# Side chains at the interface of a minibinder and a metal-binding protein

The target is a metal-binding protein from Pseudomonadota, or possibly one domain of it.

Target sequence: MKQFSLLLSFIWLLALGQHADAEESPAVAQATPAANAIQLDVFKSPTCGCCAAWIEHVEERGFAATVNHPADLAQVKKELGIAPEFQSCHTGVSKEGYVFEGHIPANIVLKFLNSPPKDALGLAVPGMPMGSPGMEVGDRFSAYEVILLKKDGSSEVYAKVEAAKEQY

Starting binder, 86 residues: PDYSNLDVDAAFDAAVEFIRLARARDEAGVRRLLRELEENAEAPPYADFVRRLQAAFERFRRDPGDVEVEERAYLAFKDMYRRLQQ

Co-folded model of the target and the binder:
């Protein structure tokens, strides 16, 4: 009966050789947003490629986006108080409720969130300026303005983006 | 902007102008721009670029509030630019 126990122990040792623990190796865990990442809800059309590229731009720069594909994106923008002249292809909303309409550089979103102007609704980059974040084609660039939207419906220039390098 | 010698820089300026005119809802301006581009777009990447702007304009006419016209102009230019680098 002693020889039977030794054979069972040998089989157990050989079985351990088949359990290469790969469970500890996925270093490419999908980049879990850092606990300190700034949260954005992003509303876009499911097929908007430049919207997705803008999301990559902000996620590389300290943000974590939750993507939403509403049935009526225009209605979402209307309910958030974004007038038609300021609208773009996507809308971001911070946890504080500030709106970020369009291809706003991440560094400008950060500046706003660190010191929000009084009575601010949020920021907008109207349309989709060529060379804005998510709209890059080589090093070609068209200058644009970032607009401060106020809760009373008024607006003013918040920042001017005059060179592509200012966006990074 | 001078589109009589349509090159990459002129095509970029055309895409920017197309977007500006579309956002201003200036259909007459878009038609004038597209006509000038069509007259000067001989090489295939440029001809394809202009054709795609024409298609984006037709969608704009059906839904002038749709911001996707701007993305279509961007993609038309980007695809042309990529072909010219080969």
């Amino acid at each position: 009966m002693k020889q039977f126990s030794l054979l069972l122990s040998f089989i157990w040792l050989l079985a351990l050789g088949q359990h290469a623990d790969a469970e500890e190796s996925p270093a490419v865990a999908q980049a879990t947003p850092a606990a300190n990442a700034i949260q954005l809800d992003v509303f876009k059309s499911p097929t908007c490629g430049c919207c997705a590229a803008w999301i990559e731009h902000v996620e590389e720069r300290g943000f974590a986006a939750t993507v939403n594909h509403p049935a009526d994106l225009a209605q979402v923008k209307k309910e958030l108080g974004i007038a038609p002249e300021f609208q773009s292809c996507h809308t971001g909303v911070s946890k504080e409720g500030y709106v970020f309409e369009g291809h706003i550089p991440a560094n400008i979103v950060l500046k706003f969130l660190n010191s929000p102007p009084k009575d601010a609704l949020g920021l907008a980059v109207p349309g989709m300026p060529m060379g804005s974040p998510g709209m890059e084609v080589g090093d070609r660039f068209s200058a644009y303005e970032v607009i401060l939207l106020k809760k009373d419906g008024s607006s003013e220039v918040y920042a001017k983006v005059e060179a592509a390098k200012e966006q990074y | 902007p001078d589109y009589s010698n349509l090159d990459v820089d002129a095509a970029f300026d055309a895409a920017v102008e197309f977007i500006r005119l579309a956002r201003a809802r200036d259909e007459a301006g878009v038609r004038r721009l597209l006509r000038e581009l069509e007259e000067n777009a001989e090489a295939p990447p440029y001809a394809d670029f202009v054709r795609r702007l024409q298609a984006a304009f037709e969608r704009f006419r059906r839904d002038p509030g749709d911001v996707e016209v701007e993305e279509r102009a961007y993609l038309a230019f980007k695809d042309m630019y990529r072909r010219l680098q080969q």

The site consisted mostly of target loops, including Q87 and S88, a stretch from P126 to M130 and another from G134 to S142, alongside a patch around C48 and C50. The binder faced it with helices 1 and 4. All structures and binding effects here were computed, not measured. Each mutant was made from, and compared with, the best design so far, called the reference.

## The binder loop and helix 4

The first change, V67M, replaced a loop valine that only grazed target S88, C89 and M128. The modelled interaction got stronger, and this mutant became the reference. M67 rested against target Q87 and S88, probably because its longer, flexible side chain spanned a gap that valine could not.

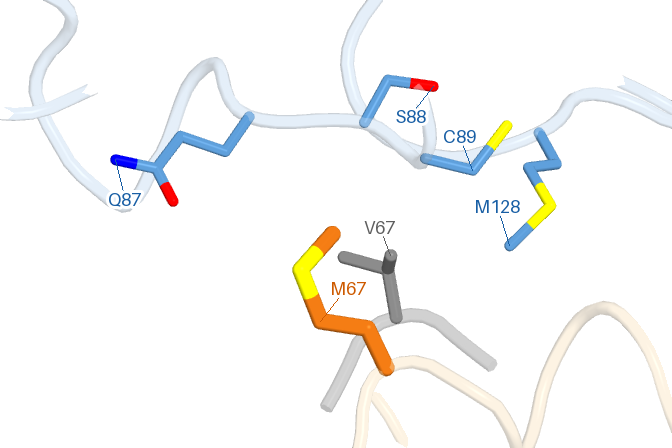
V67M beside target Q87, S88, C89 and M128, with the old side chain gray, the new one orange and target residues blue. Each close-up shows one of several predicted models, with close polar atoms joined by dashes; the description keeps to bonds found in a majority of the models.

M67D exchanged that methionine, lying against target Q87 and S88, for aspartate. It came out behind in the prediction, so M67 stayed. D67 merely brushed target M128, suggesting again that reach mattered, perhaps with an added cost for the charge.

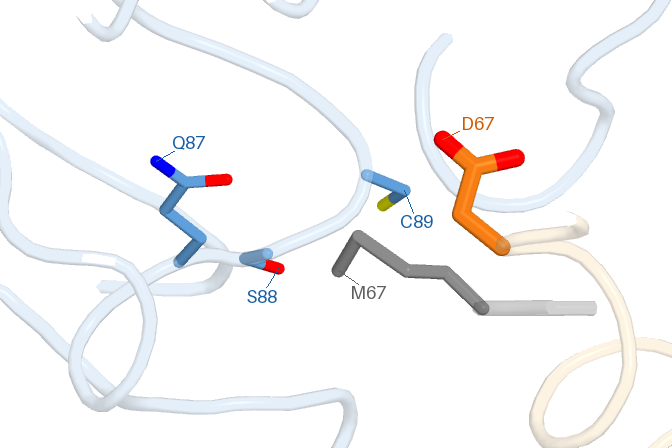
M67D near target Q87, S88 and C89.

In helix 4, Y81F removed the hydroxyl from a ring touching target V137. The prediction was about level, and Y81 was retained. F81 met target V137 and R140, so the hydroxyl apparently contributed little.

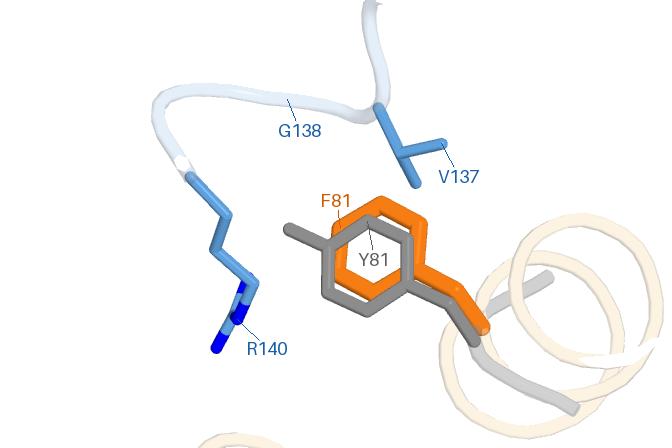
Y81F with target V137, G138 and R140.

## Helices 1 and 4 along the target loops

One mutant combined V16S, D48E and Y74W. Binder V16 had touched target M130 and S142, while binder D48, in helix 3, had no lasting partner. Y74 had lain against target M130, M135 and V137 and hydrogen-bonded to the E136 backbone. This mutant fell far behind in the prediction and could not be placed reliably on the target. Lost nonpolar surface at 16 or extra bulk at 74 might have been responsible.

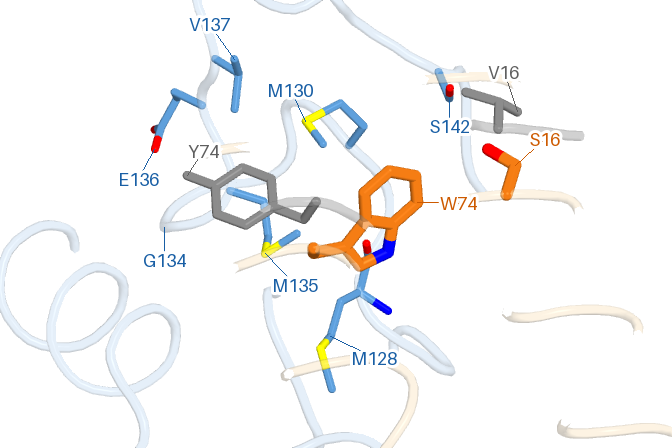
Y74W and V16S among target M130, M135, E136, V137 and S142.

D9N neutralized the aspartate that formed a salt bridge with target R140. The modelled interaction weakened. N9 still hydrogen-bonded to R140, and binder F12 gained contact with target S142, but these apparently did not replace the attraction between opposite charges.

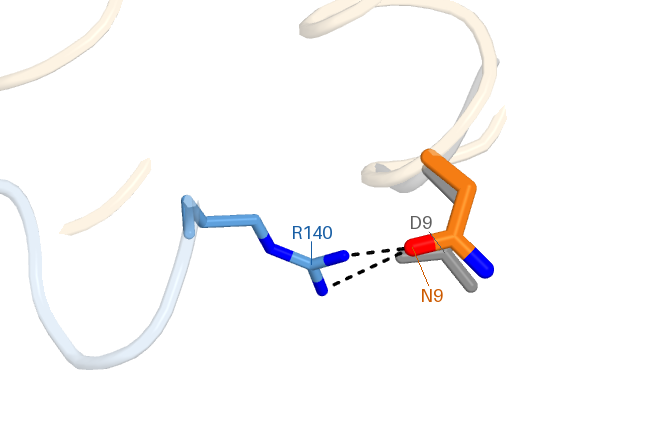
D9N facing target R140.

A15R put arginine where alanine had lightly touched target M130. A much weaker modelled interaction resulted. R15 pressed against M130, while binder I19 lost its contact there. The long, charged side chain probably intruded on a snug nonpolar patch.

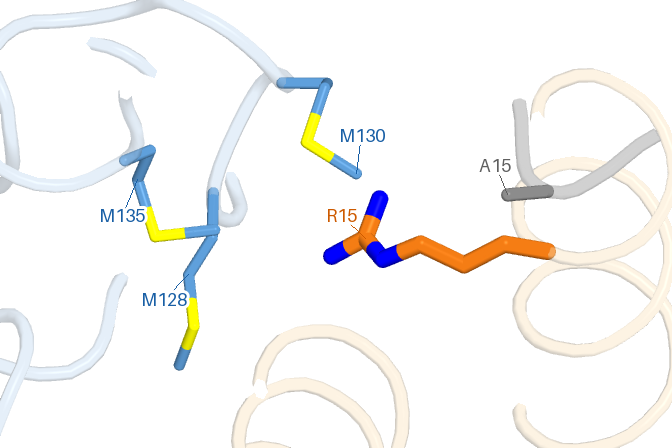
A15R near target M128, M130 and M135.

D9K, I19Y and E71W together altered the salt bridge to target R140, a contact with target M130, and contacts with target C50 and M128, respectively. The prediction put this mutant far behind. K9 only skimmed R140, Y19 grazed target M128 and P129, and W71 lay against target G49, C50 and M135. Repulsion between lysine and arginine would fit the D9N result, though either new ring could also have hurt.

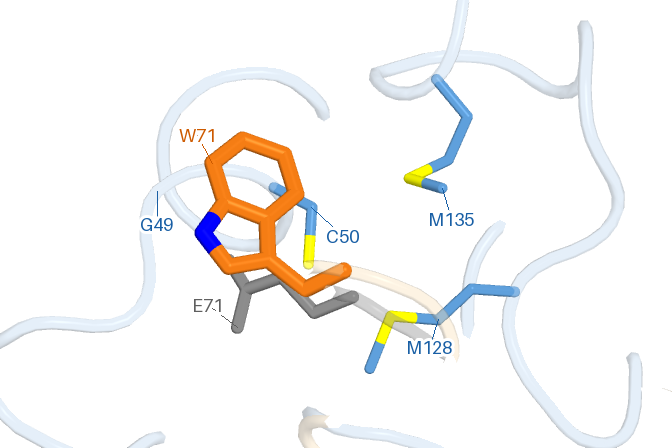
E71W beside target G49, C50, M128 and M135.

E71Q, Y74W and Y81W all fell in helix 4. E71 had met target C50 and M128, Y74 target M130, M135, E136 and V137, and Y81 target V137. The modelled interaction became far weaker, with no dependable bound arrangement. Both mutants containing W74 behaved this way, hinting that its larger ring fitted poorly, but it was never tried alone.

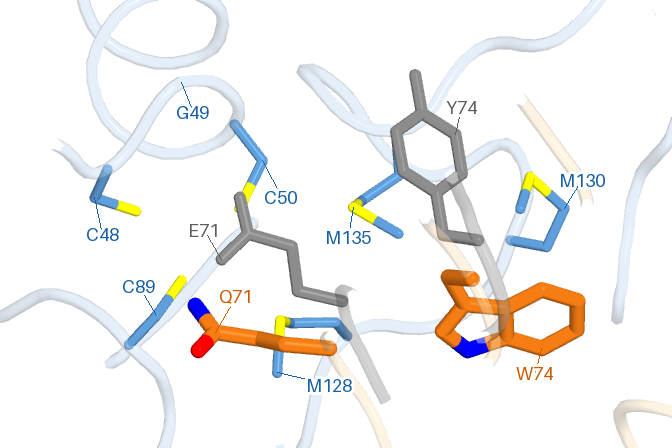
Y74W and E71Q with target C48, G49, C50, M128, M130 and M135.

R23T shortened an arginine that leaned on target G127. It came out far behind in the prediction. T23 found no stable partner, and binder M67 lost target S88. Arginine's reach may have helped seat this edge of the interface.

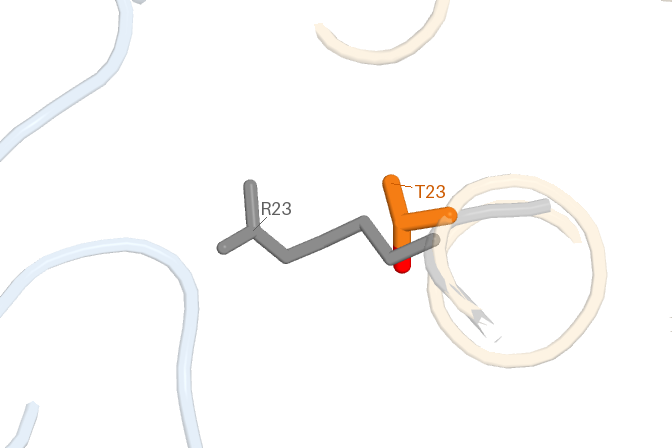
R23T, with the old binder laid onto the new pose and no target residue close enough to draw.

## The surface facing target M130 and R140

V8E, F12Q and V16L changed one face of helix 1. V8 had touched target R140, F12 target M130, R140 and F141, and V16 target M130 and S142. The modelled interaction got weaker. E8 formed a salt bridge with R140, and Q12 kept M130 while hydrogen-bonding to R140 and S142. However, L16 made only glancing contacts, binder I19 lost M130, and binder M67 lost target S88. The new polar bonds seemingly did not repay the poorer packing.

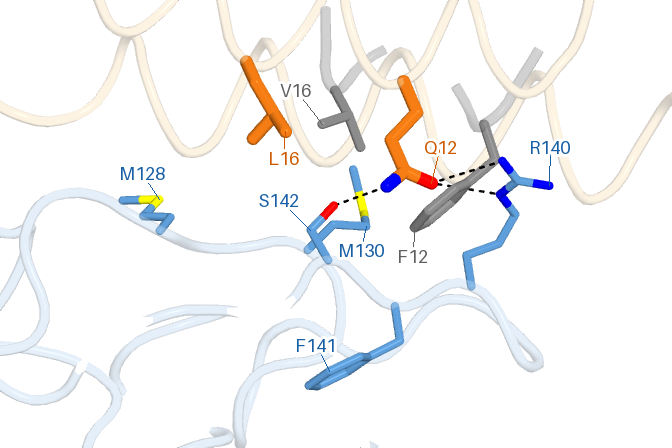
F12Q and V16L near target M130, R140, F141 and S142.

D9N was next combined with Y74L and F77Y. D9 had paired with target R140, Y74 had engaged target M130 and M135 through V137, and F77 had touched target M130, V137 and R140. This mutant landed far behind in the prediction, and its position on the target was uncertain. D9N had already been unfavorable alone, and altering the two aromatic residues may have added to the cost.

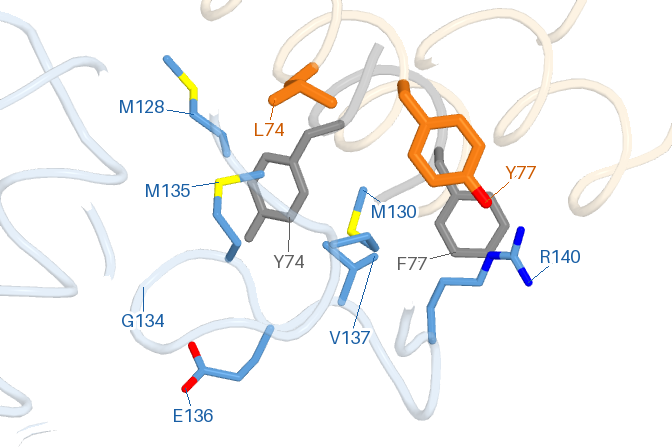
Y74L and F77Y among target M130, M135, E136, V137 and R140.

V8A, E70R and Y74F trimmed a valine touching target R140, reversed a charge beside target M128, and removed the hydroxyl from the tyrosine bonded to the target E136 backbone. The mutant came out ahead in the prediction and became the reference. A8 scarcely reached R140, R70 stayed against M128, and F74 retained target M130, M135 and V137 without the hydrogen bond. Binder Y81 gained R140. A smaller residue at 8 may have let that arginine settle differently, but no single change could be credited.

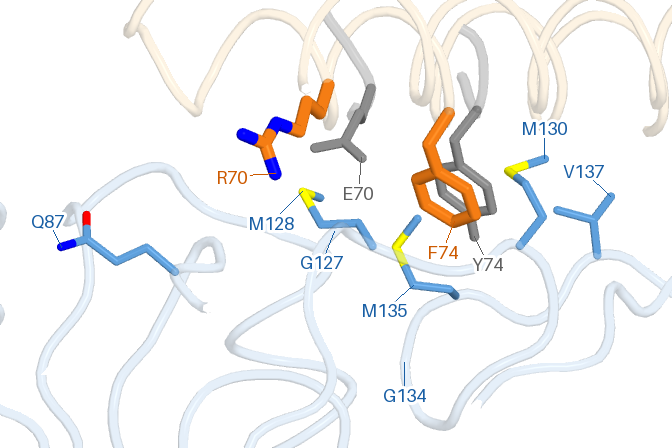
Y74F and E70R with target G127, M128, M130, M135 and V137.

## In and beside the helical contact faces

L75M replaced a helix 4 leucine that had no persistent target contact. The modelled interaction grew much weaker. M75 had no partner either, yet binder I19 lost target M130 and binder Y81 lost target R140. Local contacts did not explain this result.

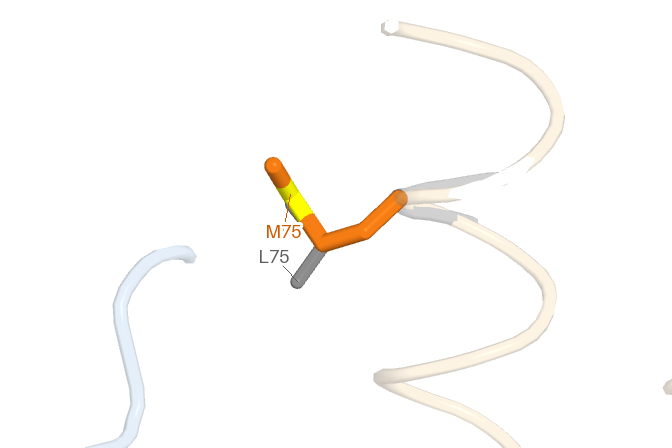
L75M, with no target residue near enough to draw.

A8S and A15I changed alanines that grazed target R140 and M130, respectively. With them came E71D, shortening a glutamate that touched target C48 and C50 and hydrogen-bonded to the G49 and C50 backbone. The prediction left this mutant far behind. D71 preserved those contacts, S8 made a backbone hydrogen bond with R140, and I15 still only grazed M130. Despite gains elsewhere, binder V16 and I19 lost M130, and F12 lost target F141. As with A15R, bulk at 15 may have displaced helix 1.

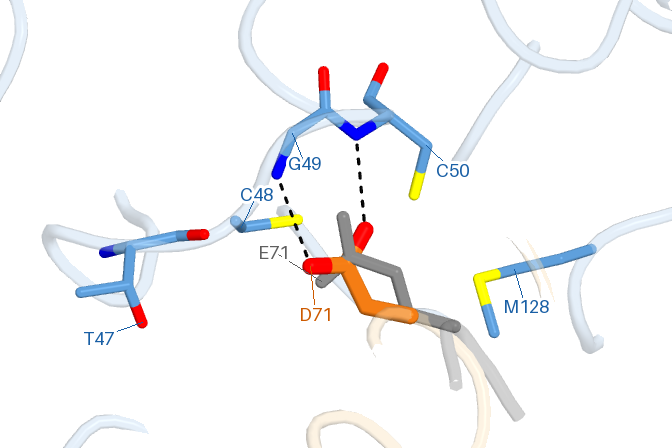
E71D beside target T47, C48, G49, C50 and M128.

A8V restored valine where alanine had just reached target R140. The modelled interaction was far weaker, and no trustworthy placement emerged. Since earlier references had accommodated V8, its cost probably depended on the accompanying R70 or F74.

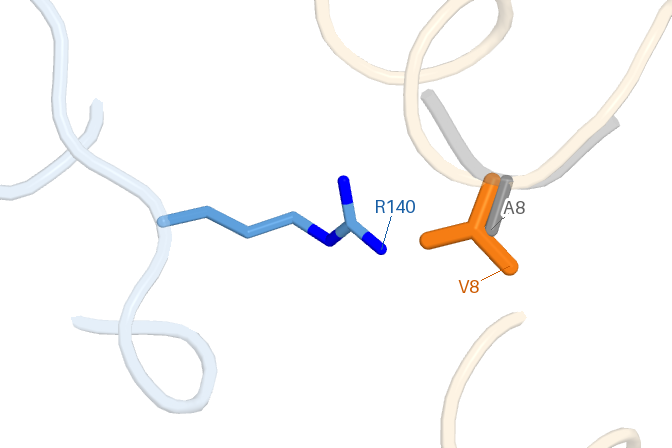
A8V near target R140, with the mutant laid onto the earlier design's pose.

V16L, now alone, enlarged a valine resting on target M130. It came out far behind in the prediction. L16 touched target M130 and S142, but binder I19 lost M130, as in the earlier mutant containing L16. Leucine may have kept its neighbor from approaching.

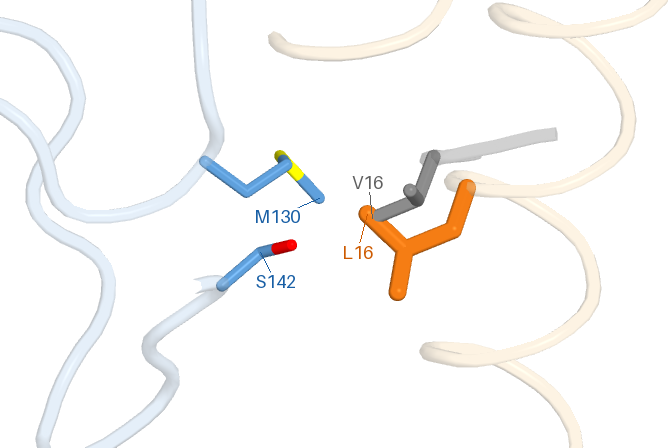
V16L with target M130 and S142.

I19Q, R70E and F74Y were made together. I19 had touched target M130, R70 target M128, and F74 target M130, M135 and V137. The modelled interaction strengthened, and all three changes were kept. Q19 stayed against M130 and hydrogen-bonded to the M128 backbone. E70 also bonded to that backbone and touched target G127, while Y74 regained its bond to the target E136 backbone. Adding backbone hydrogen bonds while preserving the packing around M130 was a plausible reason, though the changes were not separated.

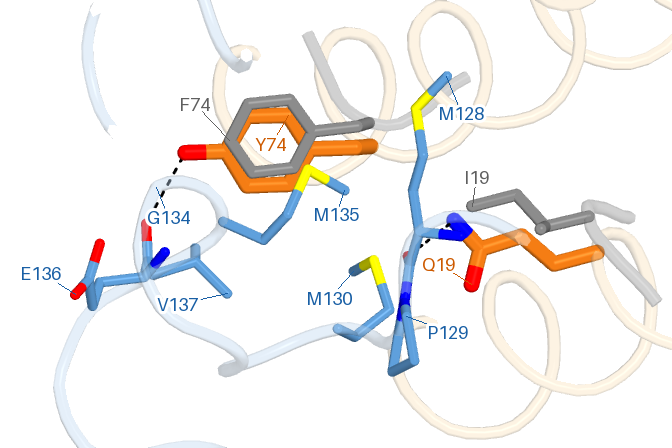
F74Y and I19Q among target M128, M130, M135, E136 and V137.

## The interface as a whole

That last mutant was the best overall and came out far ahead of the start in the prediction. Its net changes were V8A, I19Q and V67M.

Final sequence: PDYSNLDADAAFDAAVEFQRLARARDEAGVRRLLRELEENAEAPPYADFVRRLQAAFERFRRDPGDMEVEERAYLAFKDMYRRLQQ

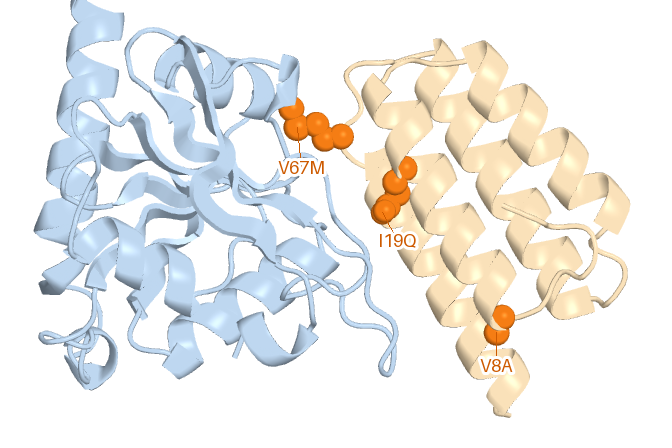
The whole final complex, with the target pale blue, the binder pale orange and side chains that differ from the start as orange spheres.

The predictions favored a nonpolar surface around target M130 and V137, supplied by binder F12, V16, Y74 and F77, with phenylalanine also accommodated at 74. Around it, they favored a negative charge at binder position 9 for target R140, a long arginine at 23 near target P126 and G127, and methionine at 67 for target Q87 and S88. Binder Q19, E70 and E71 offered polar groups to the target backbone, although their separate contributions remained unresolved.

The predictions also favored keeping binder positions 8, 15 and 16 small and retaining L75. They disfavored neutralizing D9, shortening the side chains at 23 or 67 and, less certainly, placing tryptophan or leucine at 74. Mutants that gained a contact while loosening helix 1 from target M130 repeatedly came out behind.